The target is a DUF6916 family protein from Dyella, possibly represented here by a single domain. Its site is a set of strands bordered by loops, and the binder is an 88-residue helical miniprotein. Every structure and outcome below comes from computational prediction, with no binding measured.

Target sequence: MLDLRFEHFADHVHKDFTAATEQGHTSFTLISAESLSEETPVNLTRPPFVLTFHNRSETLFPQNLYAMQHPELGTVDIFLVPVERGELGFVYQAVFN

Starting binder: SEIIFDPERQIEFLESFLEADDDELDEIFAEFGRSDEGFKEMIRGMREAAREKGLPEEILDLVKKLKERGATIIEANALMQQIIALVQ

Backbone model:
């Protein structure tokens, strides 16, 4: 969990991650992974990367640490923040340093 | 699509959470919107760890800087993630 790296996610764009919530299981689809430049003001040790997830559910899941299940990565804990309402569901962002 | 995240409110939340007394935390959660009990538990844990270890001056300066000049969505979320990682 503590040392999640860009390469753990780069090959899994368009794949589903499953999280358990109080409303049951839900699926977050990873729709992009982007490595940021060192120009961001929050990079103290390494370049950050940004994951963007889409969830088709009309439930707005709150910002929180989610235990995500993926067939190849196993369980990874990801802090997600809802950032955008889509035509269907919502878009969530995770930023790693 | 519609942007639903307010970076300024997130920075204000982080600043208030870092400065708050234990008695103030429930007011802060109510003022800055809903939080489920899992999120509240995580935030309390982060605050206790930050008080025990101390936050780096760099983090405190960054909070002030982003509050003054404004933050992007990515910057606000990166700051939150840095604090989470620091206190684990």
């Amino acid at each position: 969990m503590l040392d999640l790296r860009f390469e753990h996610f780069a090959d899994h764009v368009h794949k589903d991650f499953t999280a358990a919530t109080e409303q049951g299981h839900t699926s977050f689809t990873l729709i992009s992974a982007e490595s940021l430049s060192e120009e961001t003001p929050v990079n103290l040790t390494r370049p950050p990367f940004v994951l963007t997830f889409h969830n088709r559910s009309e439930t707005l899941f709150p910002q929180n640490l989610y235990a995500m299940q993926h067939p190849e990565l196993g369980t990874v804990d990801i802090f997600l923040v809802p950032v955008e309402r889509g035509e269907l569901g919502f878009v969530y962002q995770a930023v790693f340093n | 699509s519609e942007i639903i995240f307010d970076p300024e409110r997130q920075i204000e939340f982080l600043e208030s959470f870092l400065e708050a007394d234990d008695d103030e935390l429930d007011e802060i959660f109510a003022e800055f919107g809903r939080s489920d009990e899992g999120f509240k538990e995580m935030i309390r844990g982060m605050r206790e760890a930050a008080r025990e270890k101390g936050l780096p001056e760099e983090i405190l300066d960054l909070v002030k800087k982003l509050k003054e000049r404004g933050a992007t969505i990515i910057e606000a979320n990166a700051l939150m993630q840095q604090i989470i990682a620091l206190v684990q």

The target's strands present V50, N64, F79, the stretch from V81 to R85, F90, Q93 and V95, while its loops supply L60, P62, Q63 and N97. The starting binder meets them mainly with its N-terminal loop and helices 3 and 5. All mutations are in the binder, and each candidate is built from the best design so far.

## Candidate 1: helices 4 and 5

With K64->R and I73->R, the predicted interaction gains strength over the starting design. Binder position 64 makes no lasting target contact with either residue. I73 lies against target V83; arginine keeps that contact, reaches target Q93 and forms a salt bridge with target E84. Its long stem and charged tip suit a hydrophobic patch beside an acid, making it the likelier contributor. Both mutations are carried forward.

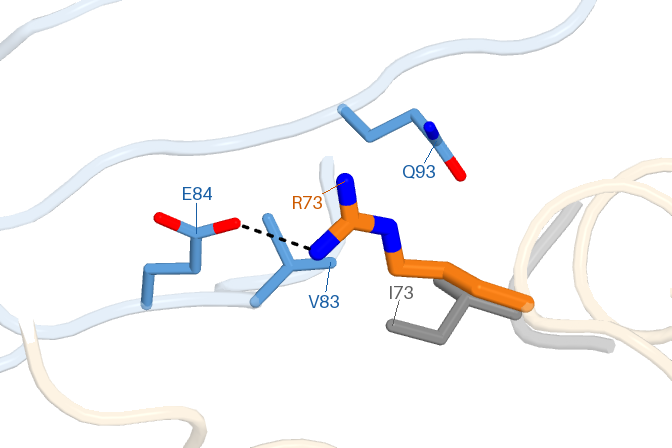
I73->R beside target V83, E84 and Q93, with the old side chain gray, the new one orange and target residues blue. The close-ups each come from a single predicted structure, whose polar contacts are dashed; some don't hold up in repeat predictions, and the text doesn't count them.

## Candidate 2: N-terminal loop and helix 5

Should E2->Y and Q82->L be made, recognition of the target is predicted to deteriorate sharply. The variant has no reliable placement, so only the old contacts offer clues. Binder E2 pairs its backbone with target R85, and binder Q82 hydrogen-bonds to the backbone of target V42, which a leucine side chain cannot do. Neither mutation is kept.

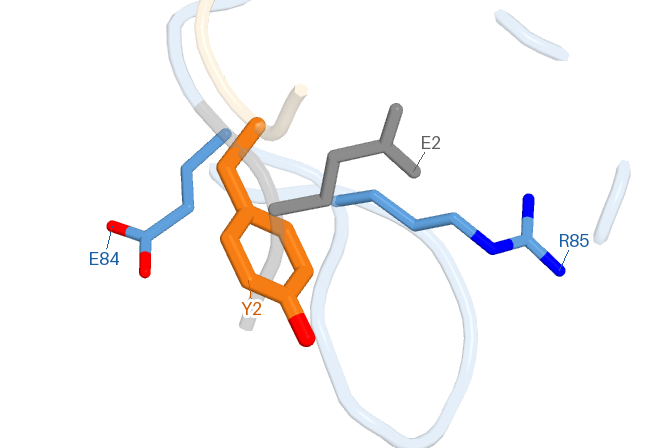
E2->Y near target E84 and R85.

## Candidate 3: N-terminal loop and helices 1, 3 and 5

With F5->V, E19->A, G38->S and N77->L, modelled binding falls far short of the best design so far. Binder F5 spans target V81 and V83 and bonds to the V83 backbone, whereas valine retains only V81. Binder L77 trades a hydrogen bond to target Q93 for contact with target V95, binder S38 bonds to target N64, and position 19 stays outside the interface. The loss at position 5 is a plausible cause, and the set is dropped.

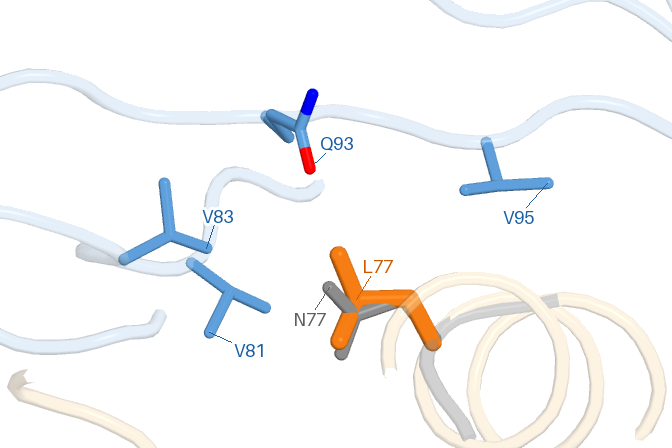
N77->L among target V81, V83, Q93 and V95.

## Candidate 4: helix 5 and the C-terminus

The M80->I, Q88->L variant loses predicted strength against the best design so far. Both residues at binder position 80 rest on target F79, and both at 88 merely graze the target, but binder Q81 loses touch with target V95. Branched isoleucine may fit the aromatic ring less well than flexible methionine, though the contacts do not settle this. The pair is discarded.

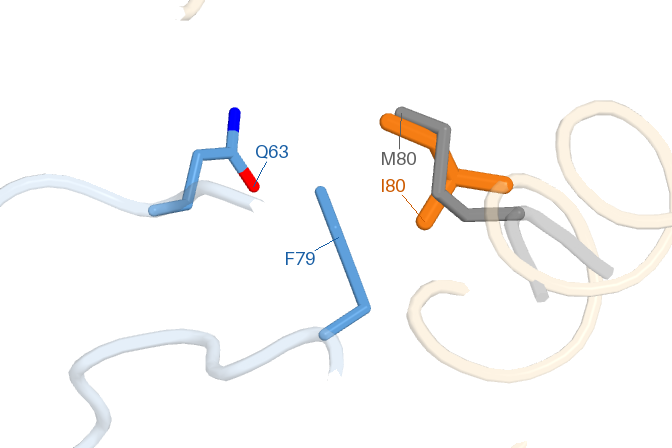
M80->I near target Q63 and F79.

## Candidate 5: N-terminal loop and helices 3, 4 and 5

If F5->V, F39->Y, E58->V and E75->I are made, recognition is expected to deteriorate greatly. No dependable complex emerges. The original binder residues all touch the target: F5 at V81 and V83, F39 at Q63, E58 at L44 and E75 at V42. Shrinking F5 is again a suspect, but cannot be separated from the rest. None is retained.

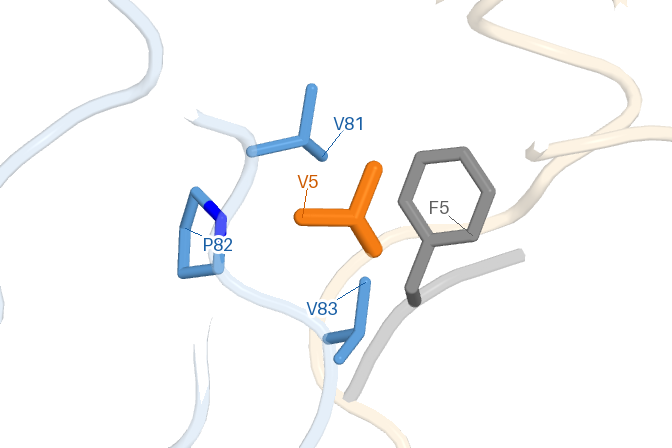
F5->V beside target V81, P82 and V83.

## Candidate 6: a connecting loop and helix 5

The R34->M, I74->N variant underperforms the best design so far in predicted binding. Binder position 34 only brushes target Q63, before and after. Asparagine at 74 gives up isoleucine's hydrophobic contact with target V50 for a hydrogen bond to target Q93, apparently a poor exchange. The variant is set aside.

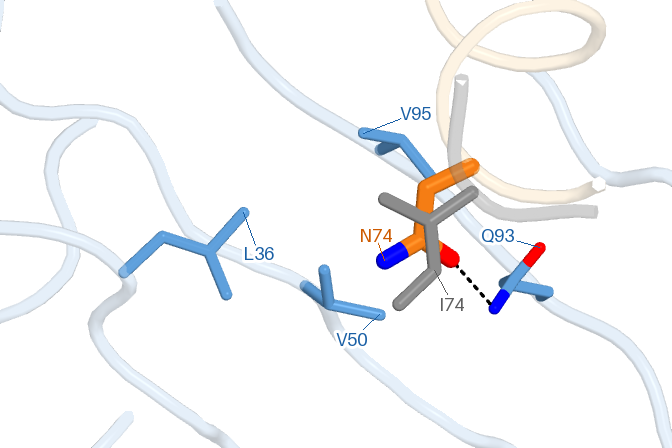
I74->N among target L36, V50, Q93 and V95.

## Candidate 7: two loops and helices 3 and 5

With I4->L, R34->M, G38->S and A85->N, the modelled interaction gains strength over the best design so far. Binder L4 keeps isoleucine's contacts with target P82, V83, E84 and F90 and adds L60. Binder S38 hydrogen-bonds to target N64 and binder N85 to the backbone of target N97, where glycine and alanine offer little; M34 remains peripheral.

The binder's N-terminal loop loses its backbone bonds to target V83 and R85 while gaining one to P82. The added nonpolar contact and polar bonds may together outweigh that loss. All four mutations are carried forward.

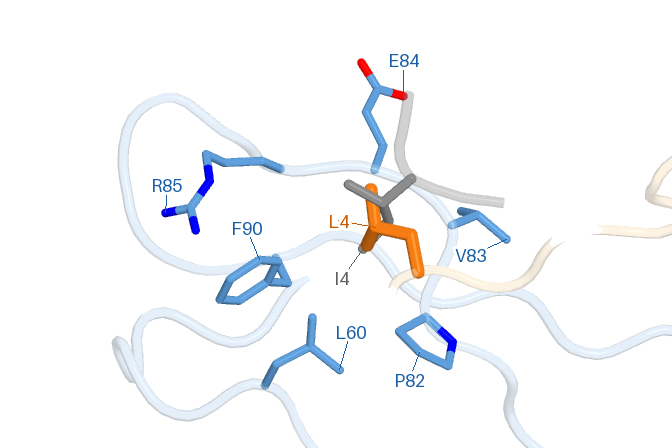
I4->L among target L60, P82, V83, E84, R85 and F90.

## Candidate 8: N-terminal loop and helices 1 and 3

Should L4->I, F5->W, Q10->Y and S38->D be made, predicted recognition deteriorates severely. The binder cannot be placed with confidence. Isoleucine has already served at position 4, so suspicion falls elsewhere. Tryptophan may crowd target V81, while tyrosine and aspartate may upset the bonds from binder Q10 and S38 to target Q63 and N64. All are dropped.

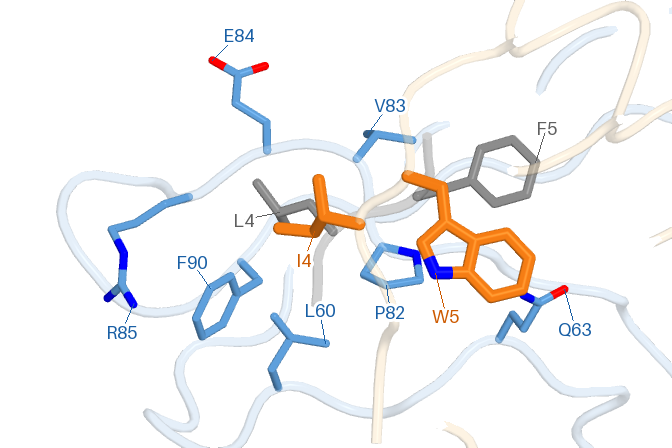
L4->I and F5->W laid onto the earlier design's pose, near target L60, Q63, P82 to R85 and F90.

## Candidate 9: a connecting loop and helix 5

The D36->N, N77->L variant outperforms the best design so far in computed binding. Binder D36 sits near the like charge of target E22; asparagine removes that charge, stays against target P62 and hydrogen-bonds to target N64. Binder L77 forgoes a bond to the backbone of target Q93 but offers a nonpolar match for target V81 and V95. The N-terminal loop also recovers its backbone pairing with target V83 and R85.

Both mutations are carried forward. N77->L also appears in candidate 3, showing how a mutation's merit can be obscured by its companions or its background.

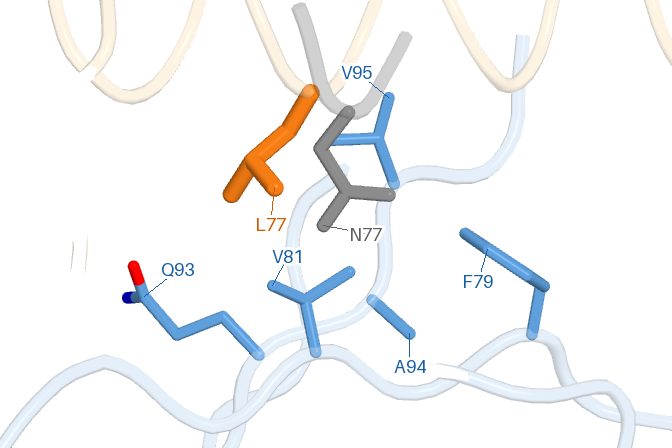
N77->L among target F79, V81, Q93, A94 and V95.

## Candidate 10: N-terminal loop and helix 5

With E2->W and R73->W, the predicted interaction is far weaker than that of the best design so far. The variant's position is unresolved. Binder E2 and R73 form salt bridges with target R85 and E84, respectively, and tryptophan can replace neither. Lost charge pairing or added bulk could be responsible, and the charged residues stay.

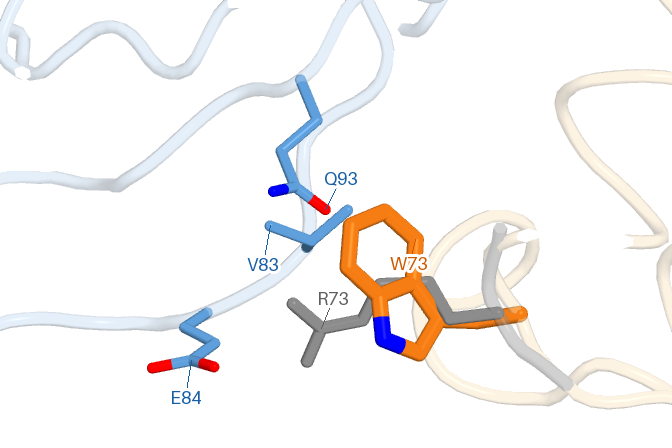
R73->W laid onto the earlier design's pose, beside target V83, E84 and Q93.

## Candidate 11: a connecting loop and helix 5

If N36->K and N85->F are made, recognition is expected to fall steeply. No trustworthy arrangement is found. The binder's two asparagines hydrogen-bond to target N64 and N97. Lysine is longer and charged, and phenylalanine has no polar group, so both may be poor fits for these compact polar contacts. Neither is adopted.

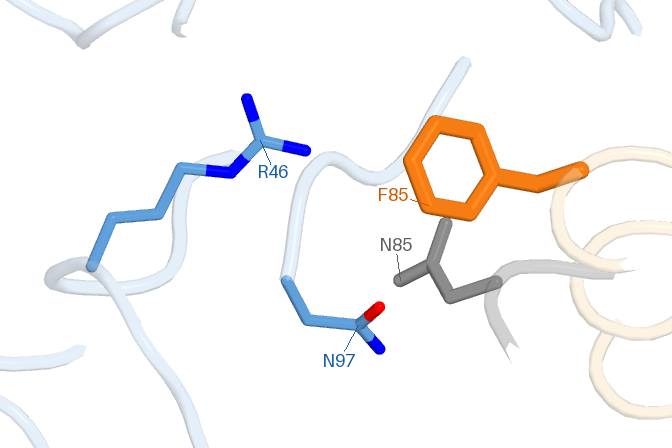
N85->F laid onto the earlier design's pose, near target R46 and N97.

## Candidate 12: two loops

In modelled binding, the F5->V, N36->M variant badly underperforms the best design so far. Its docking is uncertain. Methionine cannot reproduce the amide bond partnership of binder N36 with target N64, and valine offers less surface to target V81 and V83. Every candidate with F5->V fares much worse, although none tests it alone. Both mutations are discarded.

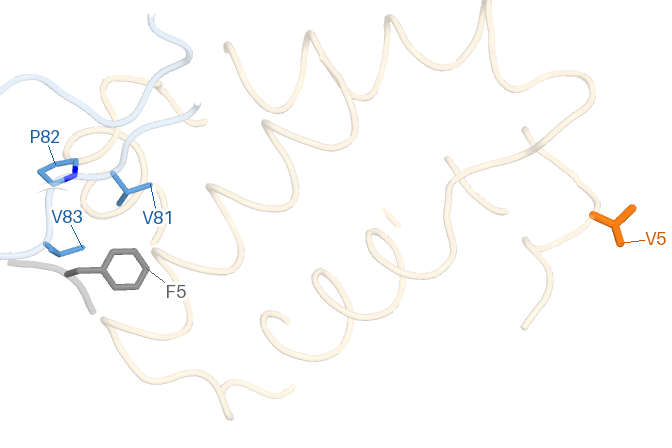
F5->V laid onto the earlier design's pose, beside target V81, P82 and V83.

## Candidate 13: helices 3 and 5

The M42->L, L77->M variant loses predicted strength against the best design so far. Binder L42 adds target L65 to its contact with F79, and binder M77 reaches target Q93 and A94 as well as V81 and V95. However, the N-terminal loop loses hydrogen bonds to target V83, E84 and R85. The broader contact seemingly fails to compensate, and the pair is not kept.

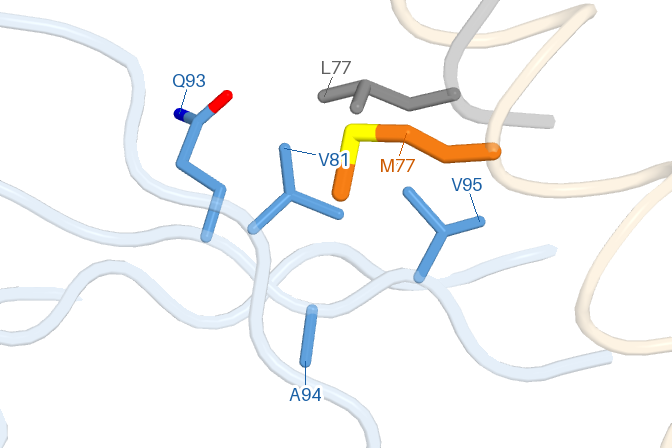
L77->M among target V81, Q93, A94 and V95.

## Candidate 14: N-terminal loop

Should E2->Y and L4->N be made, modelled recognition deteriorates greatly. The binder shifts, and neither new residue holds on to the target. Gone are binder E2's salt bridge with target R85, binder L4's contacts around target L60, V83 and F90, and the loop's backbone pairing. Removing both a charge and a hydrophobic anchor probably releases the loop. E2 and L4 stay.

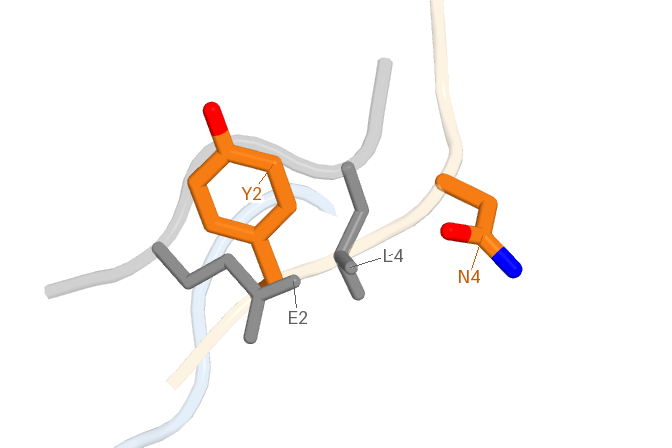
L4->N and E2->Y with the old binder laid onto the new pose, where no target residue is near enough to draw.

## Candidate 15: N-terminal loop and helices 2, 3 and 5

With I3->P, E27->D, F39->M and N85->S, predicted binding trails the best design so far by a wide margin. Proline weakens binder position 3's contact with target E84 and may distort the loop, since binder F5 loses its backbone bond to target V83. Binder M39 keeps target Q63 and F79 but loses N64, and the shorter S85 no longer bonds to target N97. Position 27 stays outside the interface. The losses may be cumulative, and the set is dropped.

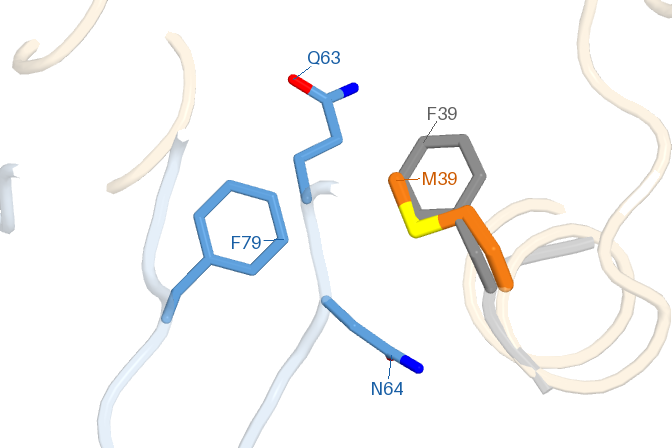
F39->M beside target Q63, N64 and F79.

## Candidate 16: helices 1, 3 and 5

With Q10->M, M42->I, L77->Q and I84->L, the computed interaction loses much of its strength against the best design so far. No convincing binding mode results. Methionine removes the amide with which binder Q10 bonds to target Q63, while positions 42 and 84 both change shape against target F79. Glutamine at 77 replaces the nonpolar partner of target V81 and V95. The cause cannot be isolated, and none is kept.

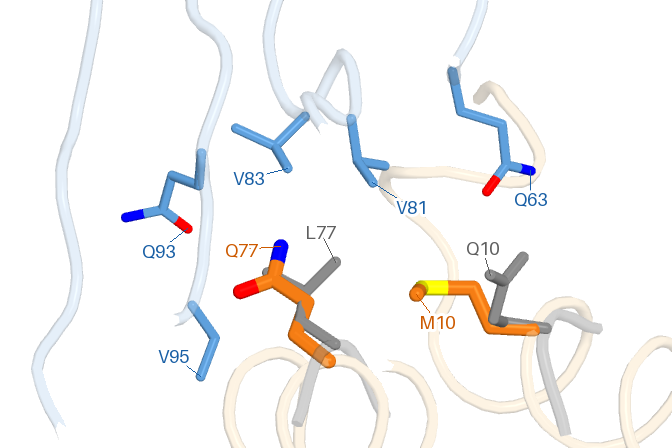
L77->Q and Q10->M laid onto the earlier design's pose, near target Q63, V81, V83, Q93 and V95.

## What the predictions favor

Candidate 9 is the best overall, with a confidently modelled interface and much better predicted binding than the start. It carries I4->L, R34->M, D36->N, G38->S, K64->R, I73->R, N77->L and A85->N.

Final binder: SEILFDPERQIEFLESFLEADDDELDEIFAEFGMSNESFKEMIRGMREAAREKGLPEEILDLVRKLKERGATRIEALALMQQIINLVQ

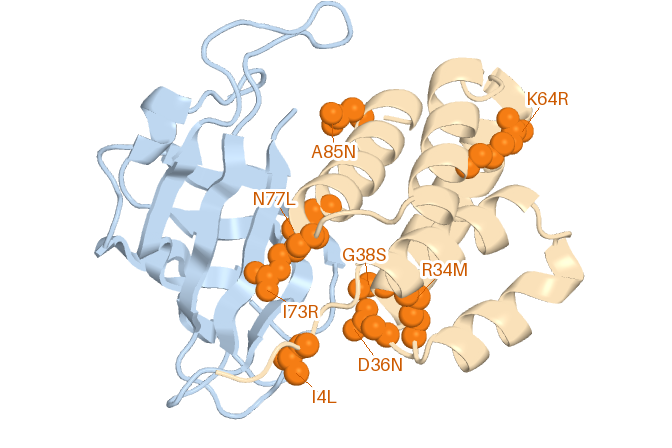
The final complex, with the target pale blue, the binder pale orange and side chains that differ from the start as orange spheres.

The predictions favor an N-terminal loop whose backbone pairs with the target strand at V83 and R85, with a branched hydrophobe at binder position 4 and phenylalanine at 5. Complementary charges flank it, with binder E2 facing target R85 and binder R73 facing target E84.

Nonpolar side chains suit the middle of the site: binder I74 against target V50, binder L77 against target V81 and V95, and binder F39, M42, M80 and I84 around target F79. At the rim, neutral polar groups are favored, with binder Q10 bonding to target Q63, binder N36 and S38 to target N64, and binder N85 to target N97.

Since mutations are always tested in groups, individual preferences remain inferences. The predictions argue against shrinking binder F5, making position 4 or 74 polar, putting proline in the pairing loop, replacing the salt bridges with aromatic rings, or exchanging the rim's hydrogen-bonding residues for charged or hydrophobic ones.